Scientist: The target is protein CbbY, chromosomal, from Ahrensiaceae: MTLSAILFGSIGTLVETSEHQRAAFNRAFRDSGLDWNWDQNTYRELLSSSGGAQRITSYAKTRGEEVDANEVHRLKTQHFNSGMEIGGLKPRPGVLEIMRWAAKEGVKTAFVTSTSRDNIEITFKALGNTLTESDFNLVTNAAMTAAPKPAPDIYNLALEKLGISASEAVAVEDTATSLQSPLAAQIATVAFPGANSLGQNYGHAAAVVDRLSVEVITSILLSGDAAGADDRRVAAG

The starting minibinder is: VIDLTPEERLELREALLDIMREAYGGDVFLDDDDVKDAEWILDALANPGVDPDDLDALAPGRSFPEFQERFREFLERR

The two are predicted to dock like this:
């Protein structure tokens, strides 16, 4: 079966933003006079809970402290965005190689995200000329479907706009939660965990990798489609 | 309990995220945590017996009076 498209499913598949967010939290704590430091292990555990300001409130309670959680979160947001404006973000390992290979081979690429138009613009501005929005055949955003991830809707829309079937695509996602969306669209999916999503349950992914490669992407369609599509019997193993 | 359709929920969520962006200084990146906070606020406002003016008691430090007014206007035009 032919690979027609590679679908990058989130900002975190292109750039490592979660470590940037962790650094922004720790800077906001210092600016707020808090004696807090979220190292990676702490942050990974905290990411399993509620959102940003709620996370700050909950953490303060475990320490017997009271804080202005909205103000701390506002400071974190400002620090994160200042870091994005400084730029110097690099695509994650293998992303550029995949993009160049796909362009050379006539394989379409899409950035299938349910994030806001603003976030997309900020992300590509931070990447500068290393990877641009125009390098993709399709970029989606939150306004294009009513049901967000983990619903399959944004991936089904991407397949429709690209004019391909799910069996002709490979998706890449960076968290166990986001992985559910392309799987629900019946798209073979590579888990490409970011620094703060290591150790999550990726059991339904076709592969779990720390760098993208053409070999991984292409081998997934060969093994999956061949096993399910024809008279390749148990004995063929 | 206000039973929002997926389309209504998307409209309200995007409005709340826009208000958050303005409160945080305009053209800022809002991540999945901000979306989760927005969803939580929508759930709180949809509960029966919840006065939107009491949102500070439900979600301390996350009151957005501008959004509470938009939510009332949305309910009126439904």
């Amino acid at each position: 079966m032919t690979l027609s498209a590679i679908l990058f499913g989130s900002i975190g598949t292109l750039v490592e933003t979660s470590e940037h967010q962790r650094a922004a939290f720790n800077r906001a704590f210092r600016d707020s006079g808090l004696d807090w430091n979220w190292d990676q292990n702490t942050y990974r555990e905290l990411l399993s809970s509620s959102g940003g300001a709620q996370r700050i409130t909950s953490y303060a309670k475990t320490r017997g402290e009271e804080v202005d959680a909205n103000e701390v979160h506002r400071l974190k947001t400002q620090h994160f965005n200042s870091g994005m404006e400084i730029g110097g973000l690099k695509p994650r390992p293998g992303v550029l190689e995949i993009m160049r290979w796909a362009a050379k081979e006539g394989v379409k690429t899409a950035f299938v995200t349910s994030t806001s138009r603003d976030n997309i613009e900020i992300t590509f501005k931070a990447l500068g000329n290393t990877l641009t929005e125009s390098d993709f055949n399709l970029v989606t955003n939150a306004a294009m479907t009513a049901a967000p991830k983990p619903a399959p809707d944004i991936y089904n829309l991407a397949l429709e706009k690209l004019g391909i079937s799910a069996s002709e695509a490979v998706a890449v996602e960076d968290t166990a939660t986001s992985l559910q969306s392309p799987l629900a669209a019946q798209i073979a999916t590579v888990a490409f965990p970011g620094a703060n999503s290591l150790g999550q349950n990726y059991g339904h992914a076709a592969a779990v990798v720390d760098r993208l490669s053409v070999e991984v992407i292409t081998s997934i369609l060969l093994s999956g489609d061949a096993a399910g599509a024809d008279d390749r019997r148990v004995a063929a193993g | 309990v206000i039973d929002l359709t997926p389309e209504e929920r998307l409209e309200l969520r995007e409005a709340l995220l826009d208000i958050m962006r303005e409160a945080y200084g305009g053209d800022v990146f809002l991540d999945d945590d901000d979306v989760k906070d927005a969803e939580w606020i929508l759930d709180a406002l949809a509960n029966p017996g919840v006065d939107p003016d009491d949102l500070d008691a439900l979600a301390p430090g996350r009151s957005f009076p501008e959004f509470q007014e938009r939510f009332r206007e949305f309910l009126e035009r439904r």

Colleague: All structures and outcomes here are computed predictions, not measurements.

Scientist: What does V28K+L30I+W40A do?

Colleague: In the binder's loop, Val28 rests against target Thr77 and Asn81, and Leu30's backbone hydrogen-bonds to target Asn119. Trp40, in binder helix 2, grazes target Gln54. This candidate is predicted to impair binding. No reliable complex emerges, and no single swap can be blamed.

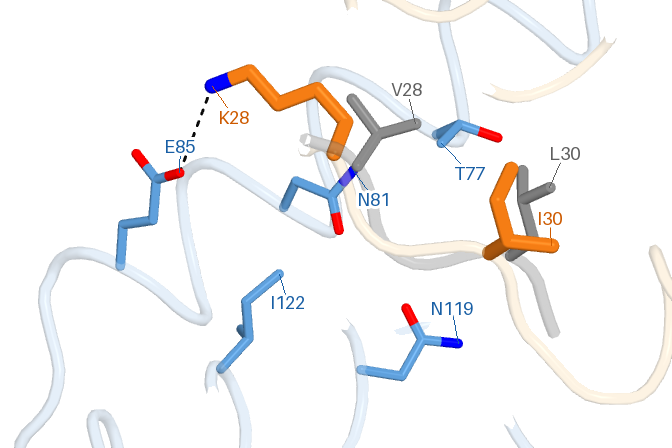
V28K+L30I, with old side chains gray, new ones orange, and target residues, including Thr77, Asn81 and Asn119, blue. Dashes in these pictures mark polar contacts in a single prediction; the text follows the consensus of the predictions, so the two can differ.

Scientist: And D31E, in that loop?

Colleague: Binder Asp31 forms a salt bridge with target Lys76. The swap is computed to be unfavorable, leaving the binder's placement uncertain. Glutamate keeps the charge, so its extra length may be the problem.

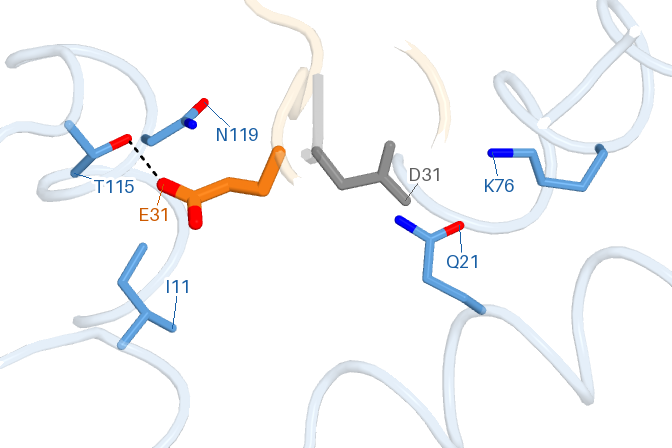
D31E beside target Gln21, Lys76 and Asn119.

Scientist: What about R62L, in helix 3?

Colleague: Binder Arg62 lies against target Ala53. Leucine is predicted to improve binding, making this the best design so far. It packs against target Gln54, and binder Asp27, Asp33 and Asp37 gain hydrogen bonds to target Asn81, Gly52 and Gln54 respectively, though Asp31's salt bridge goes. A smaller, uncharged side chain may help the binder settle.

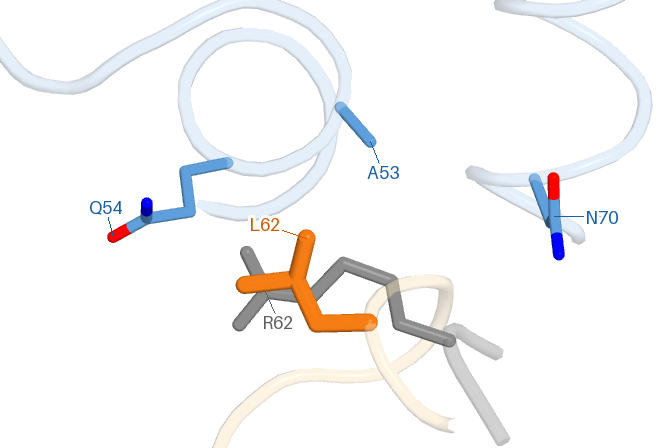
R62L with target Ala53, Gln54 and Asn70.

Scientist: Suppose we add R13I+D33P+L62I.

Colleague: Binder Arg13, in helix 1, brushes the target around Thr145. Asp33, in binder helix 2, touches target Gly51, bonds backbone to backbone with Gly52 and pairs with Arg55. Binder Leu62 meets target Gln54. The combination is computed to be strongly unfavorable, with no dependable pose. Proline lacks both the charge and the backbone NH, a plausible cause, but its effect isn't isolated.

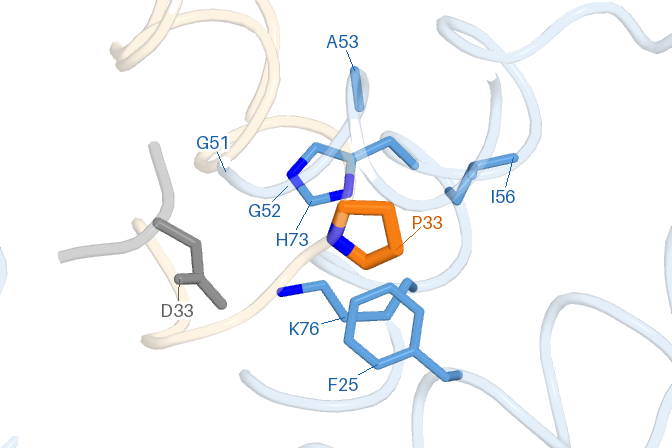
D33P laid onto the earlier pose, near target Gly51, Gly52 and Lys76.

Scientist: How does P60L fare?

Colleague: Pro60, in binder helix 3, meets target Thr57 through packing and a backbone hydrogen bond. Replacing it is predicted to impair binding. Leucine only skims target Asn70, and contacts with target Gln54 are lost, which may outweigh the return of binder Asp31's salt bridge.

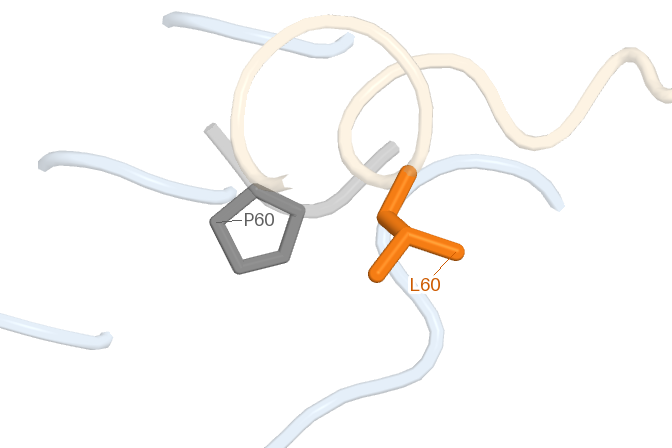
P60L, with the old binder laid onto the new pose.

Scientist: And D37L, in helix 2?

Colleague: Binder Asp37 nestles against target Gly51 and Gly52, hydrogen-bonding to Gln54 and the backbone of Gly52 and Ala53. Leucine is predicted to impair binding severely, and no convincing complex forms. The start of a target helix, like this one, typically exposes NH groups, which probably need a hydrogen-bond acceptor.

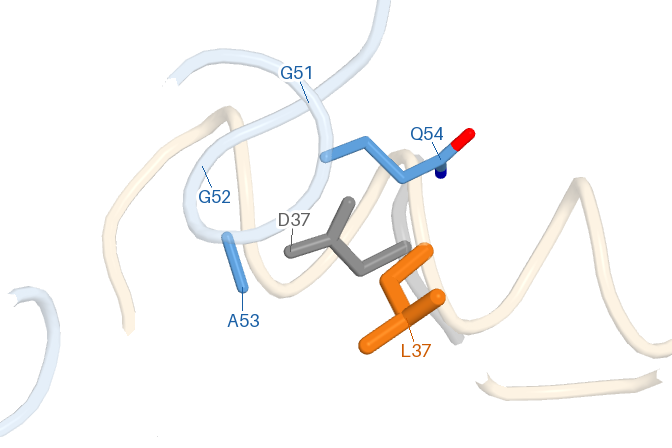
D37L on the earlier pose, beside target Gly51 through Gln54.

Scientist: What happens with F29L+E39D+P60L?

Colleague: The binder's loop residue Phe29 contacts target Ile11, Phe80, Met84, Asn119 and Ile122. Its Glu39, in helix 2, grazes target Pro148, and its Pro60 holds target Thr57. Together the swaps are computed to be strongly favorable, and all carry forward.

The binder shifts. Leu29 lies against target Asp118, Glu121 and Ile122, its backbone bonding to Asn81. Binder Asp39 packs against target Pro148, and binder Leu60 against target Gln54. Binder Arg9 and Leu30 gain hydrogen bonds to target Ala146 and Ser116 respectively. The repositioning may explain the gain, and since P60L alone is unfavorable, context matters.

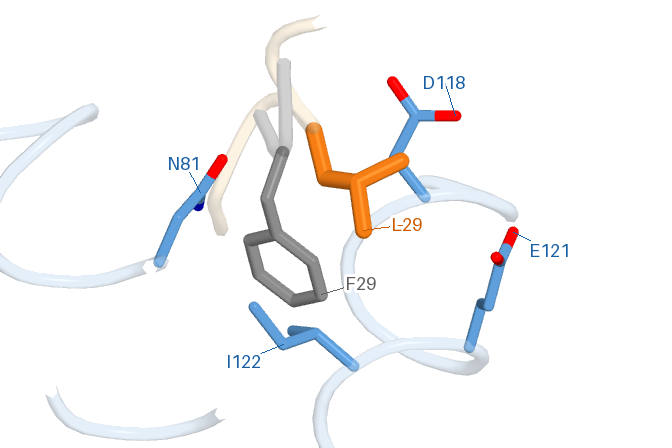
F29L, old binder overlaid on the new pose, with target Asn81, Asp118, Glu121 and Ile122.

Scientist: What of R9L, in helix 1?

Colleague: Binder Arg9 touches target Ala146 and hydrogen-bonds to its backbone. This swap is predicted to impair binding greatly. Leucine finds no lasting contact, and binder Leu10 and Arg13 lose contacts too, suggesting that arginine anchors this stretch.

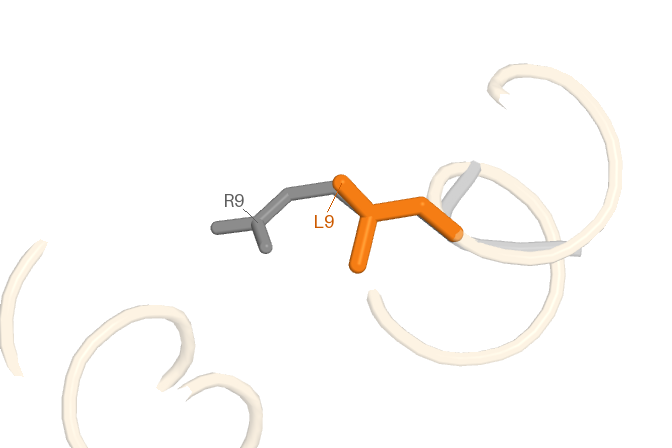
R9L, with the old binder superimposed on the new pose.

Scientist: And going back with L62R?

Colleague: Binder Leu62 now sits against target Ala53 and Asn70. The reversal is computed to be unfavorable. Arginine makes no stable contact, so compact, nonpolar leucine seems to suit this pose too.

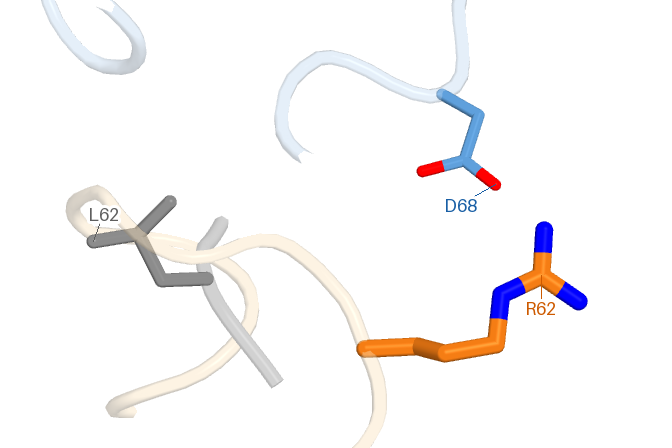
L62R near target Asp68, old binder overlaid on the new pose.

Scientist: How about L30H, in the loop?

Colleague: Binder Leu30's backbone bonds to target Ser116, Asp118 and Asn119. Histidine is predicted to impair binding sharply. Its backbone bonds to target Thr115 and Asn119, the pose shifts, and binder Arg9 releases target Ala146. The side chain apparently influences where the backbone sits.

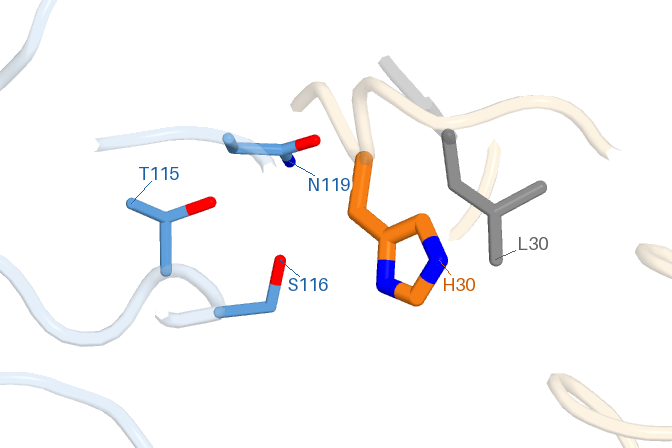
L30H with target Thr115, Ser116 and Asn119, old binder overlaid on the new pose.

Scientist: What does R9E do?

Colleague: It replaces the binder arginine holding target Ala146, and is computed to be highly unfavorable, with no trustworthy placement. Like leucine, glutamate cannot donate a side-chain hydrogen bond to a backbone carbonyl, which could explain both results.

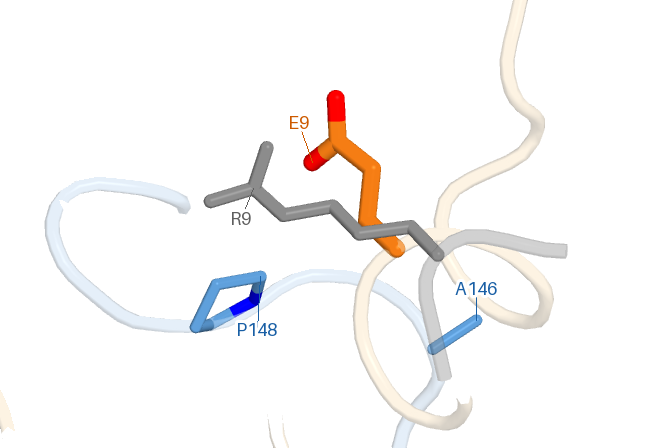
R9E beside target Ala146 and Pro148.

Scientist: And D39Y?

Colleague: Binder Asp39 rests on target Pro148. Tyrosine is predicted to impair binding heavily. The binder can't be placed reliably, perhaps because the ring is too bulky here.

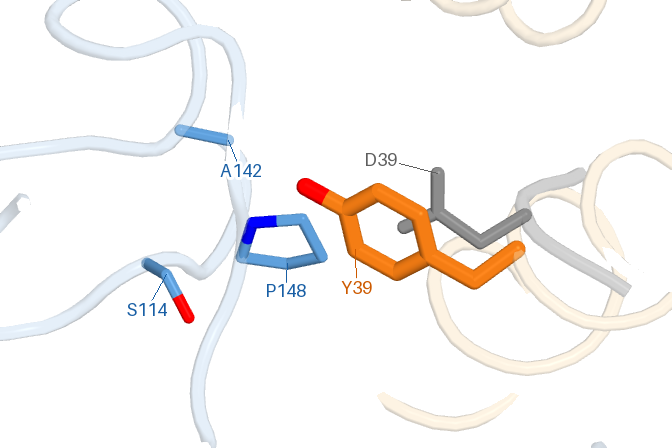
D39Y with target Ser114, Ala142 and Pro148.

Scientist: What about L55D, in the loop before helix 3?

Colleague: Binder Leu55 has no persistent contact with the target. Aspartate is predicted to improve binding and joins the best design so far. It makes no lasting contact either, but binder Asp56 now meets target Thr57 and forms a salt bridge with Lys61. Binder Lys36 reaches target Ser50, while binder Leu62 leaves target Ala53. The benefit looks indirect, possibly through the loop's shape.

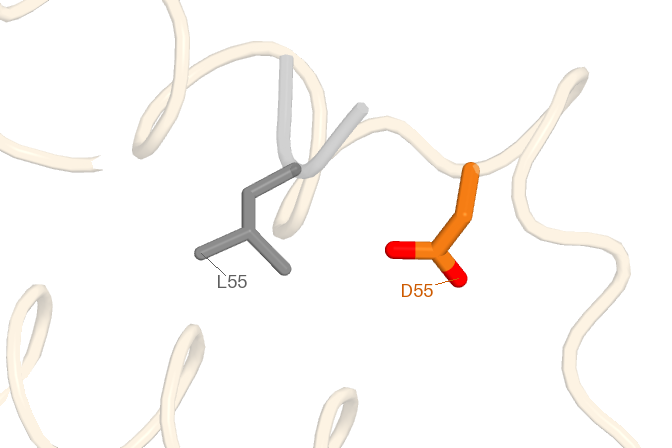
L55D, with the old binder laid onto the new pose.

Scientist: And L10I, in helix 1?

Colleague: Binder Leu10 lies against target Ala143, Thr145 and Ala146. Predicted binding is essentially unchanged, so leucine stays. Isoleucine touches the same residues, suggesting that this patch accepts either shape.

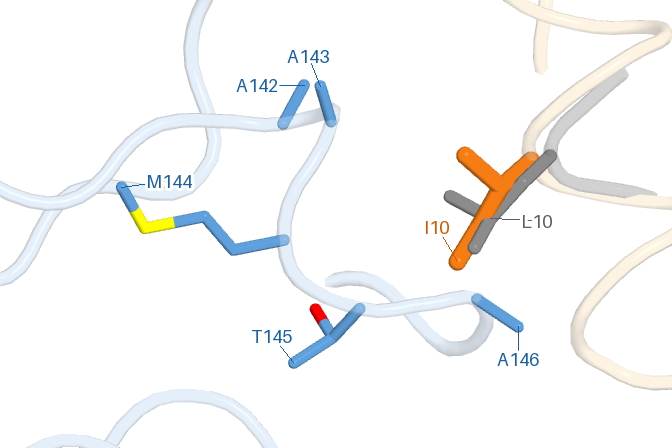
L10I beside target Ala142 through Ala146.

Scientist: How does D31F fare?

Colleague: Binder Asp31 pairs with target Lys76 and touches Phe80. This candidate is computed to be very unfavorable. Phenylalanine keeps the contact with Phe80 but loses the salt bridge, and binder helix 1 loses contacts too. Taken with D31E, this suggests that both charge and short length matter.

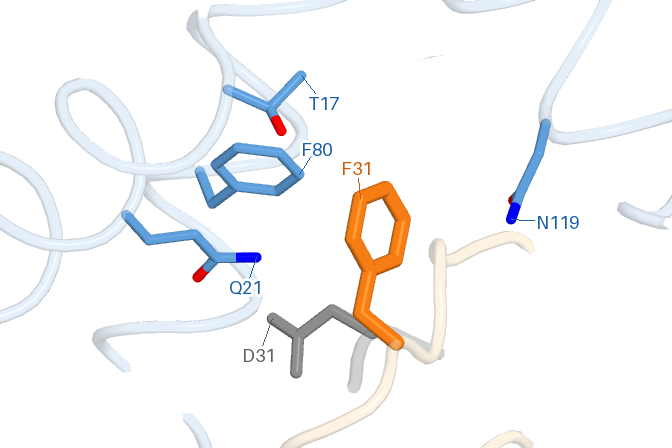
D31F near target Gln21, Phe80 and Asn119, old binder overlaid on the new pose.

Scientist: What if we revert with L29F?

Colleague: Binder Leu29 contacts target Asn81, Asp118, Glu121 and Ile122. Restoring phenylalanine is predicted to impair binding. The ring returns to the patch around target Phe80 and Met84, the binder shifts, and its Arg9 loses target Ala146. Seating the ring seems to compete with anchoring helix 1, so F29L probably contributes to the earlier gain.

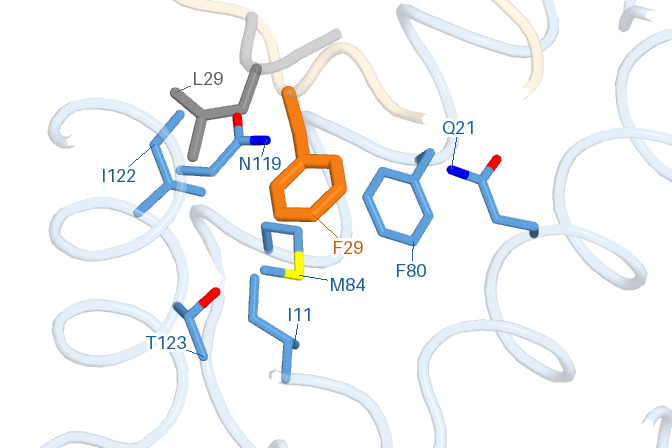
L29F among target Ile11, Phe80, Met84 and Ile122, old binder overlaid on the new pose.

Scientist: And L29Q?

Colleague: Here the same leucine, lying across target Asp118, Glu121 and Ile122, gives way to a polar residue. The swap is computed to be about neutral and isn't kept. Glutamine retains the backbone bond to target Asn81 and packs against Asn81 and Asp118. Avoiding a bulky ring may matter more than being hydrophobic.

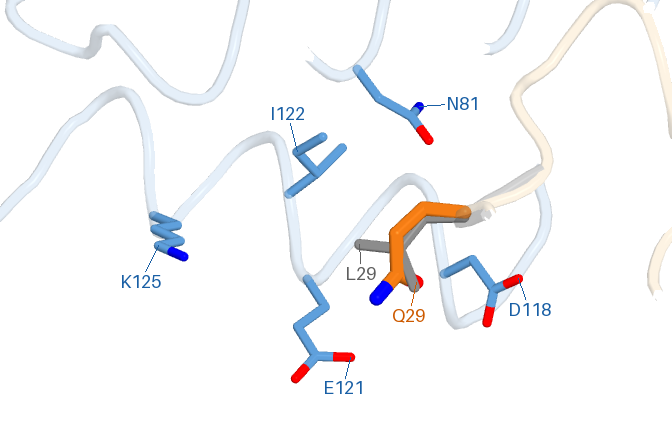
L29Q with target Asn81, Asp118, Glu121 and Ile122.

Scientist: What does L10M+V35F+F64M do?

Colleague: Binder Leu10 touches target Ala143, Thr145 and Ala146. Val35, in binder helix 2, meets target Ser116, and Phe64, in a binder loop, meets target Asn70. The set is predicted to impair binding severely, giving no credible complex. Crowding by the new Phe35 is possible, but the swaps can't be separated.

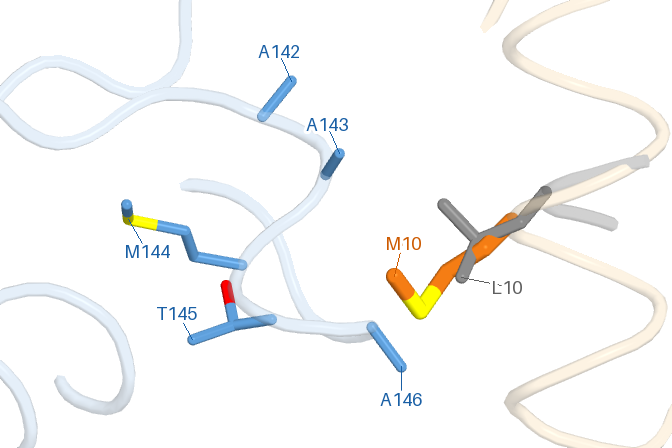
L10M beside target Ala142 through Ala146.

Scientist: Which design is best overall?

Colleague: The one carrying F29L+E39D+L55D+P60L+R62L. Its interface is modelled with confidence, and it is predicted to improve binding greatly over the start: VIDLTPEERLELREALLDIMREAYGGDVLLDDDDVKDADWILDALANPGVDPDDDDALALGLSFPEFQERFREFLERR

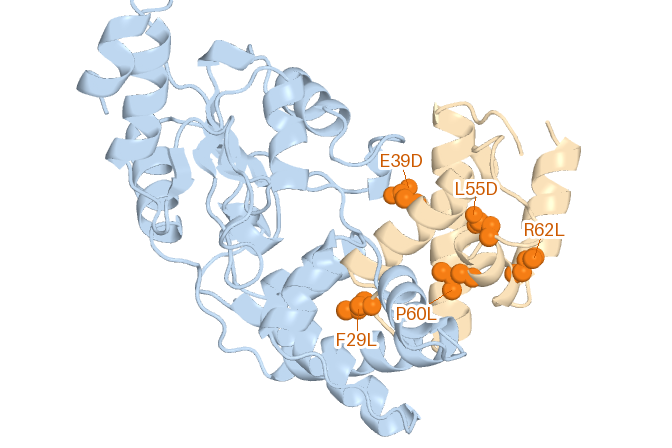
The final complex, with the target pale blue, the binder pale orange, and side chains that differ from the start as orange spheres.

Scientist: So what does this target want from a binder?

Colleague: The predictions favor short acidic side chains at the binder's center: Asp31 and Asp33 facing the target's Lys76 and Arg55 patch, and Asp37 bonding to the target backbone from Gly52 to Gln54. On binder helix 1, they favor Arg9 reaching the backbone of target Ala146, with leucine or isoleucine beside it at 10.

Elsewhere on the binder, they prefer leucine or glutamine at 29, leucine at 30 and 62, and aspartate at 55, even without direct contact. Asp39 and Leu60 belong to the best design, but neither is shown to help alone.

They disfavor lengthening binder Asp31, making positions 31 or 37 hydrophobic, giving up Arg9, restoring Arg62, and placing aromatic rings at 29, 30 or 39. Several unfavorable loop swaps also loosen helix 1, so a local contact is best judged by what it does to the whole predicted interface.